The target is a DUF3568 family protein from Myxococcota. Its binding site spans a β-sheet and the neighbouring helices, and is rich in arginine and lysine.

Target sequence: MRSSSTRWARLLAAAGLAMTLLATTAAEARKVTWQAVEVRSGDDGKRVAATLKGLLKTATKRAKWGDGDKLEMKARVKKLEWEAHDDVLRVSVTVVARIKGGETARSHIRLGGHPKDRRKIEKEALKIVADGLVTRLSDIARREAAAAKKAREEAEAEEAEEDDEE

Starting minibinder, 83 residues: DDDDDDWDDWDDEEYAKFRIRAPSKKSGGTHQYGYLEYELNSRNKELKKFLKKLEKLAKQDPDISFRAVLKMFQAFLRRQAER

The binder's second strand pairs with a target strand, its third helix lies against the target's helices, and its acidic N-terminal region reaches over the sheet. All structures are computed, and every statement about binding rests on a prediction rather than a measurement. Each design makes one replacement in the parent, the best binder so far.

## Design 1: Glu37 to Asn

Glu37, in the binder's pairing strand, forms a backbone hydrogen bond and a salt bridge with target Arg110. With Asn here, the binder is expected to bind about as avidly as the parent, which is retained. The salt bridge disappears but the backbone bond survives, suggesting that the charge is dispensable.

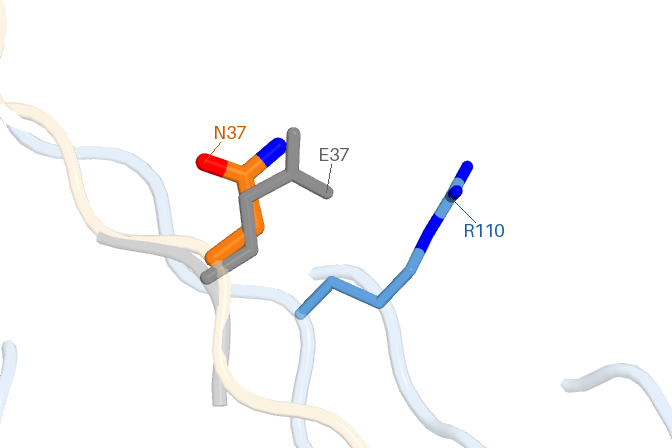
Glu37 to Asn beside target Arg110, with the old side chain gray, the new one orange and the target blue. Dashes in these pictures mark polar contacts in a single prediction; some don't hold up in repeat predictions, and the text doesn't count them.

## Design 2: Trp10 to Thr

Binder Trp10 sits in a loop and rests against target Thr104. Replacing it with Thr makes the binder stick more tightly in the prediction, and this design becomes the parent. Thr10 touches the same residue, so the contacts do not explain the gain; a small polar side chain may fit the loop more easily.

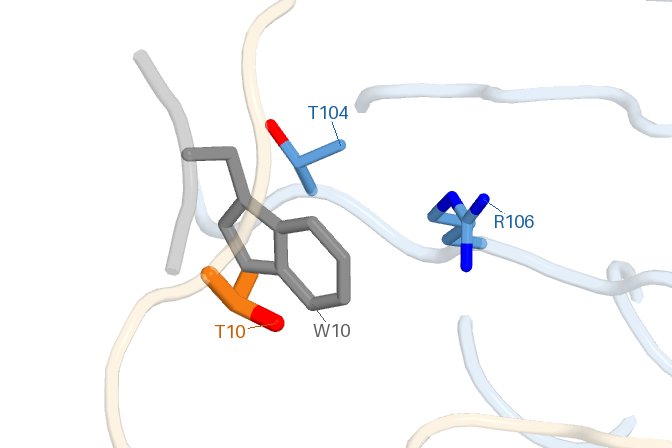
Trp10 to Thr, with target Thr104 and Arg106.

## Design 3: Glu39 to Phe

The backbone of Glu39, in the pairing strand, hydrogen-bonds to target Ser107 and His108. If Phe takes its place, the parent is predicted to remain the better binder by far. The variant cannot be placed reliably on the target, leaving the cause uncertain, although an acid may suit this basic surface better than an aromatic ring.

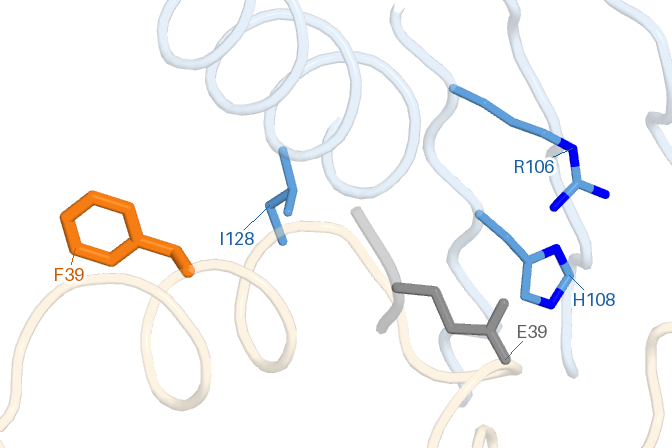
Glu39 to Phe, laid onto the parent's pose, with target Arg106, His108 and Ile128.

## Design 4: Ser42 to Leu

Binder Ser42, in the loop after the pairing strand, grazes target Arg136. The Leu variant is expected to bind far less avidly than the parent and is dropped. Leu42 finds no stable partner, and binder Leu40 loses its packing against Arg136, although the strand gains contacts with target Ser107 and His108. A bulky hydrophobic residue may disturb the end of the strand.

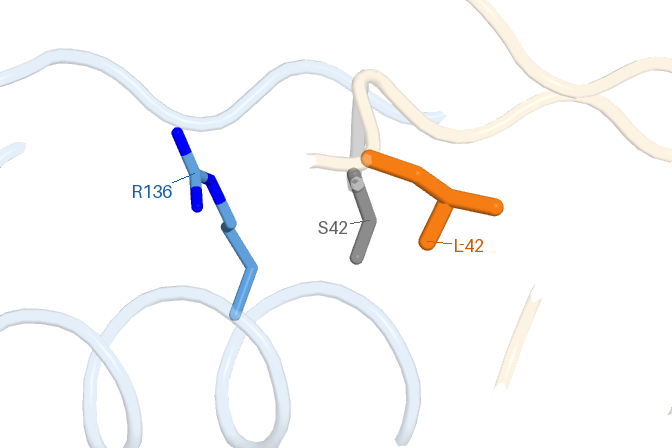
Ser42 to Leu, with target Arg136.

## Design 5: Glu37 to Asn

This replacement recurs in the parent carrying Thr10, where Glu37 still bonds to target Arg110 through backbone and side chain. The modelled binder sticks much as before, and the parent stays. Asn37 again keeps only the backbone bond, which appears sufficient. Binder Arg78 also stops packing against target Arg62, at no evident cost.

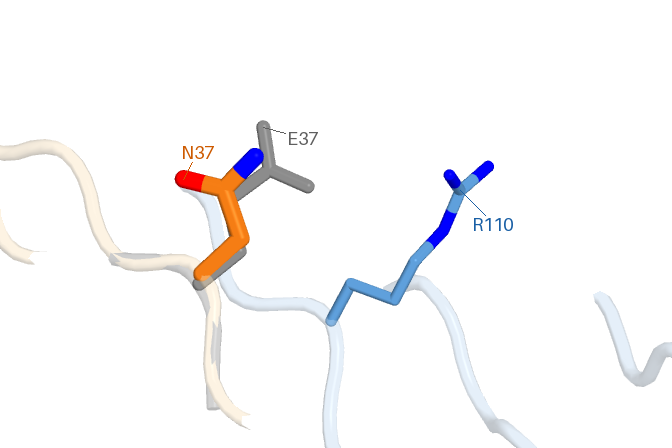
Glu37 to Asn, with target Arg110.

## Design 6: Leu36 to Glu

Leu36, in the pairing strand, lies against target Ile109 and Leu111. If Glu replaces it, the parent is predicted to remain the better binder. Glu36 still touches Leu111 and bonds to target Arg90 and Gly112, but binder Tyr35 loses its contacts with those last two residues. Other contacts shift too; the new polar bonds probably fail to repay the lost Ile109 packing and strand pairing.

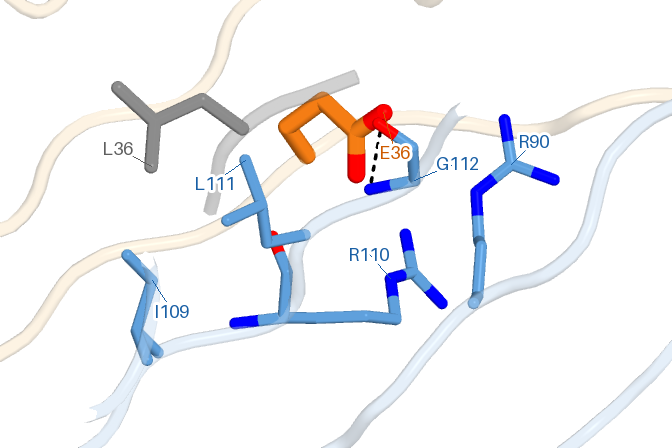
Leu36 to Glu, with target Arg90, Ile109, Leu111 and Gly112.

## Design 7: Asp2 to Gly

Asp2, in the binder's first helix, hydrogen-bonds through its backbone to target Arg76. With Gly, the binder is expected to bind about as avidly as the parent, which is kept. Gly2 has no lasting target contact, so that bond probably contributes little.

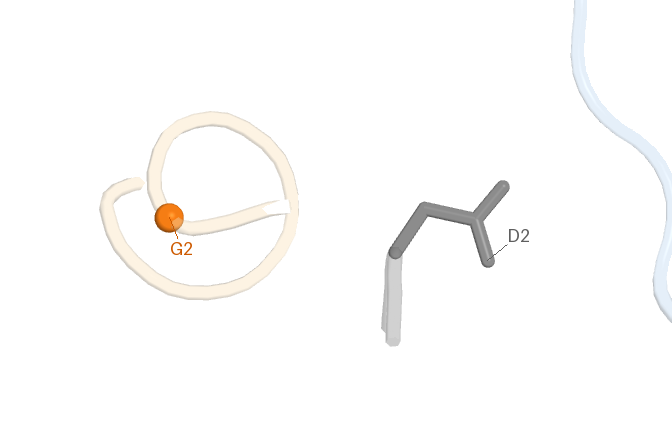
Asp2 to Gly, with the parent laid onto the new pose and no target residue near enough to draw.

## Design 8: Glu82 to Lys

Glu82, at the end of the binder's third helix, brushes target Arg62, Ala63 and Lys64. Lys leaves predicted binding essentially unchanged and is not carried forward. It lies against Arg62, while the backbone of binder Arg83 gains a hydrogen bond to target Arg142. Charge seems to matter little at position 82.

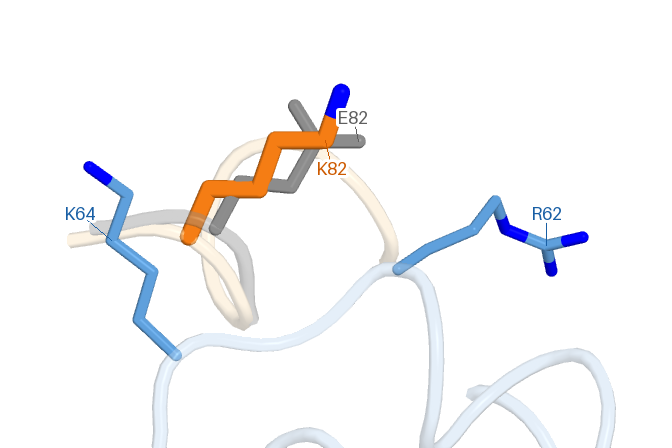
Glu82 to Lys, with target Arg62 and Lys64.

## Design 9: Gln74 to His

Gln74, in the binder's third helix, hydrogen-bonds to target Glu124 and touches Ile128. If His is introduced, the parent is predicted to stay ahead. His74 keeps both contacts and adds hydrogen bonds to target Lys127 and Asp131, so the contacts do not account for the decline. The rigid ring may fit less comfortably than flexible Gln.

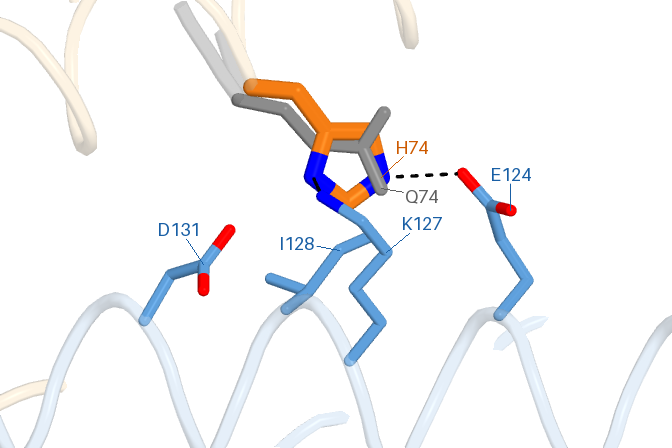
Gln74 to His, with target Glu124, Lys127, Ile128 and Asp131.

## Design 10: Glu37 to Met

Binder Glu37 holds target Arg110 by a salt bridge and a backbone bond. The Met variant is expected to bind far less avidly than the parent and is discarded. No dependable binding arrangement emerges. Because Asn is tolerated, lost charge alone is an unlikely cause; the position may need a polar side chain.

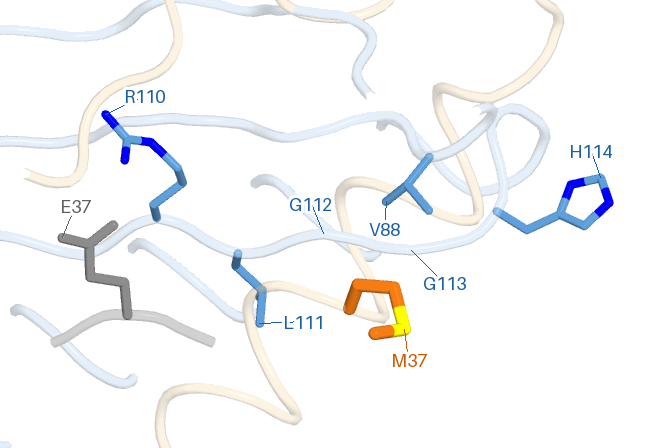
Glu37 to Met, laid onto the parent's pose, with target Val88 and Arg110 through His114.

## Design 11: Ser24 to Tyr

Ser24 lies in a binder loop and makes no persistent contact with the target. Tyr makes the modelled binder stick more tightly, and this design becomes the parent. Tyr24 only grazes target Asp117, while binder Trp7 gains packing and a backbone hydrogen bond with target Thr104, and binder Asp8 settles against target Lys78. The benefit may therefore be partly indirect.

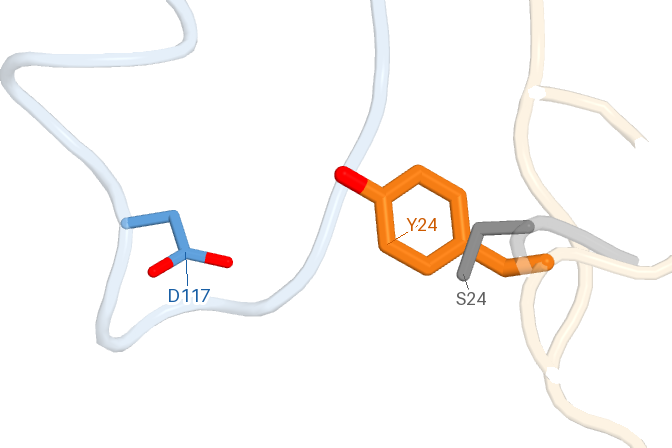
Ser24 to Tyr, with target Asp117.

## Design 12: Gln32 to Ser

Binder Gln32, in the loop before the pairing strand, lightly touches target His114. If Ser replaces it, the parent is predicted to be roughly matched, and so is retained. Ser32 loses that contact, which is probably too slight to matter.

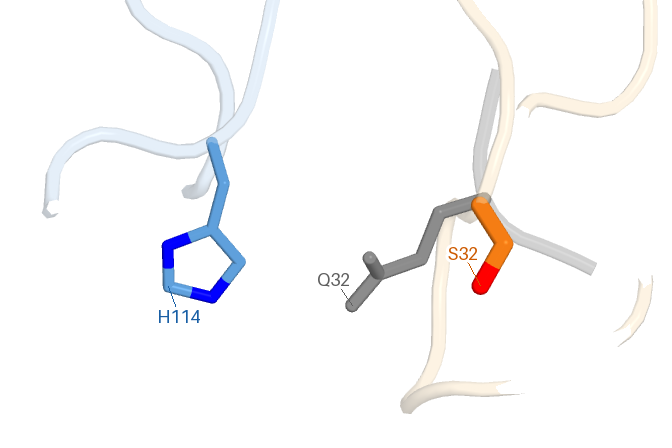
Gln32 to Ser, with target His114.

## Design 13: Thr10 to Trp

Binder Thr10 now rests against target Thr104 and Arg106. With Trp restored, the binder is expected to bind less avidly than the parent, so Thr stays. Trp10 merely brushes Arg106, and the contacts that binder Trp7 and Asp8 gained in design 11 disappear. In keeping with design 2, the large ring may hinder the loop from seating.

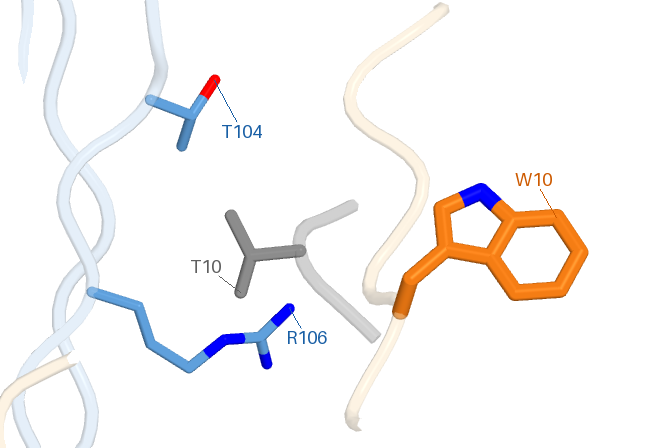
Thr10 to Trp, with target Thr104 and Arg106.

## Design 14: Arg83 to Gln

The binder's last residue, Arg83, lies near the similarly charged target Arg142. With Gln, the modelled binder sticks much as before, and the parent is unchanged. Gln83 skims target Lys64 and Arg142, and binder Asp9 gains a salt bridge to target Lys78. Any repulsion relieved at this chain end is probably weak.

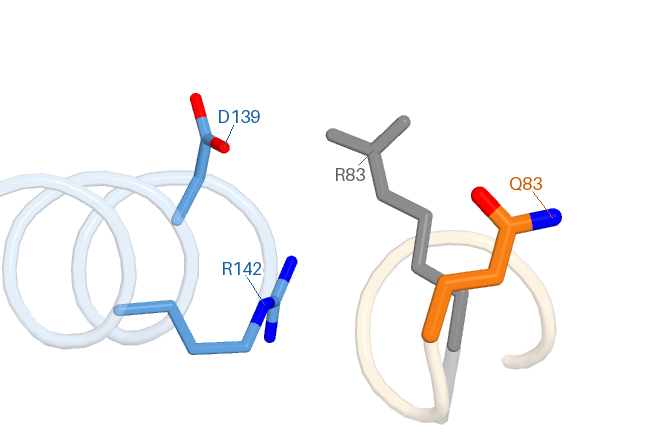
Arg83 to Gln, with target Asp139 and Arg142.

## Design 15: Glu39 to Phe

This replacement recurs in the parent carrying Tyr24, where the Glu39 backbone still bonds to target Ser107 and His108. If it goes ahead, the parent is predicted to remain the better binder. Phe39 keeps both bonds and lies against target Arg106 and His108, but binder Trp7 loses its hydrogen bond to target Thr104, and binder Thr10 its packing there. The ring may unsettle that loop as well as remove a favorable charge.

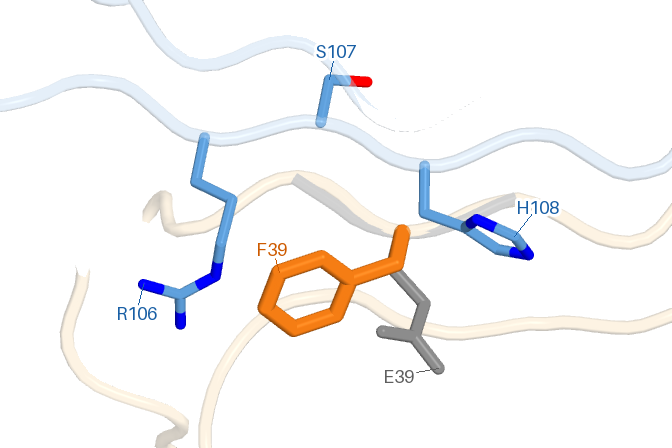
Glu39 to Phe, with target Arg106, Ser107 and His108.

## Design 16: Asp6 to Glu

Asp6, in the binder's first helix, has no regular partner on the target. The Glu variant is expected to bind about as avidly as the parent and is not adopted. Glu6 just reaches target Arg98 and Thr104. The charge is conserved, and gains and losses elsewhere may cancel.

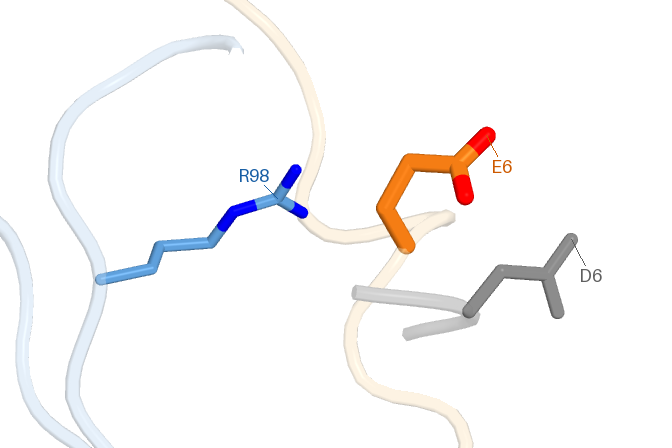
Asp6 to Glu, with target Arg98.

## Design 17: Glu82 to Gln

Binder Glu82 leans against target Arg62 in this parent. Gln leaves predicted binding about the same, so Glu stays. Gln82 hydrogen-bonds to the Arg62 backbone. Together with the Lys variant, this suggests that the position accepts long polar side chains regardless of charge.

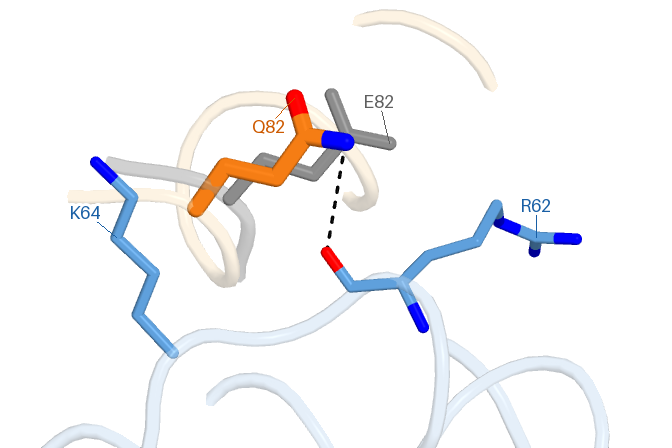
Glu82 to Gln, with target Arg62 and Lys64.

## The best design and what the target favors

Design 11 is the best overall. It carries Trp10 to Thr and Ser24 to Tyr, and is predicted to bind more tightly than the starting binder.

Final sequence: DDDDDDWDDTDDEEYAKFRIRAPYKKSGGTHQYGYLEYELNSRNKELKKFLKKLEKLAKQDPDISFRAVLKMFQAFLRRQAER

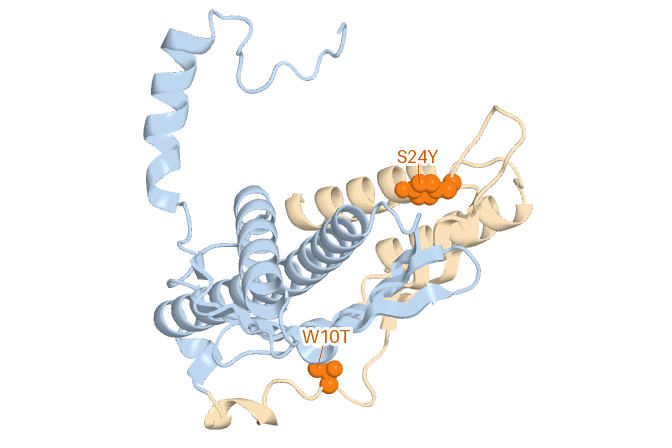
The final complex, with the target pale blue, the binder pale orange and the replaced side chains, Thr10 and Tyr24, as orange spheres.

The predictions favor a binder whose strand, from Tyr35 to Asn41, pairs backbone to backbone with the target between Arg106 and Gly112. Hydrophobic packing accompanies it: binder Leu36 meets target Ile109, Phe66 meets target Leu111, Tyr38 and Phe73 meet target Ile128, and Leu40 and Leu77 meet target Gly132. On the sheet, binder Trp7 covers target Val96 and its neighbours, while binder Asp4, Asp5 and Asp8 form salt bridges with the target's Lys74, Arg76 and Lys78 cluster. Most of these positions are not varied, so their importance is inferred from the modelled contacts.

Among the residues compared, the predictions favor small polar side chains at binder positions 10 and 42, Tyr at 24, hydrophobic Leu at 36, polar Glu or Asn at 37, Glu at 39 and Gln at 74. They disfavor Trp10, Glu36, Met37, Phe39, Leu42 and His74, even where these add contacts. The peripheral positions 2, 6, 32, 82 and 83 tolerate the replacements tried but show no predicted gain.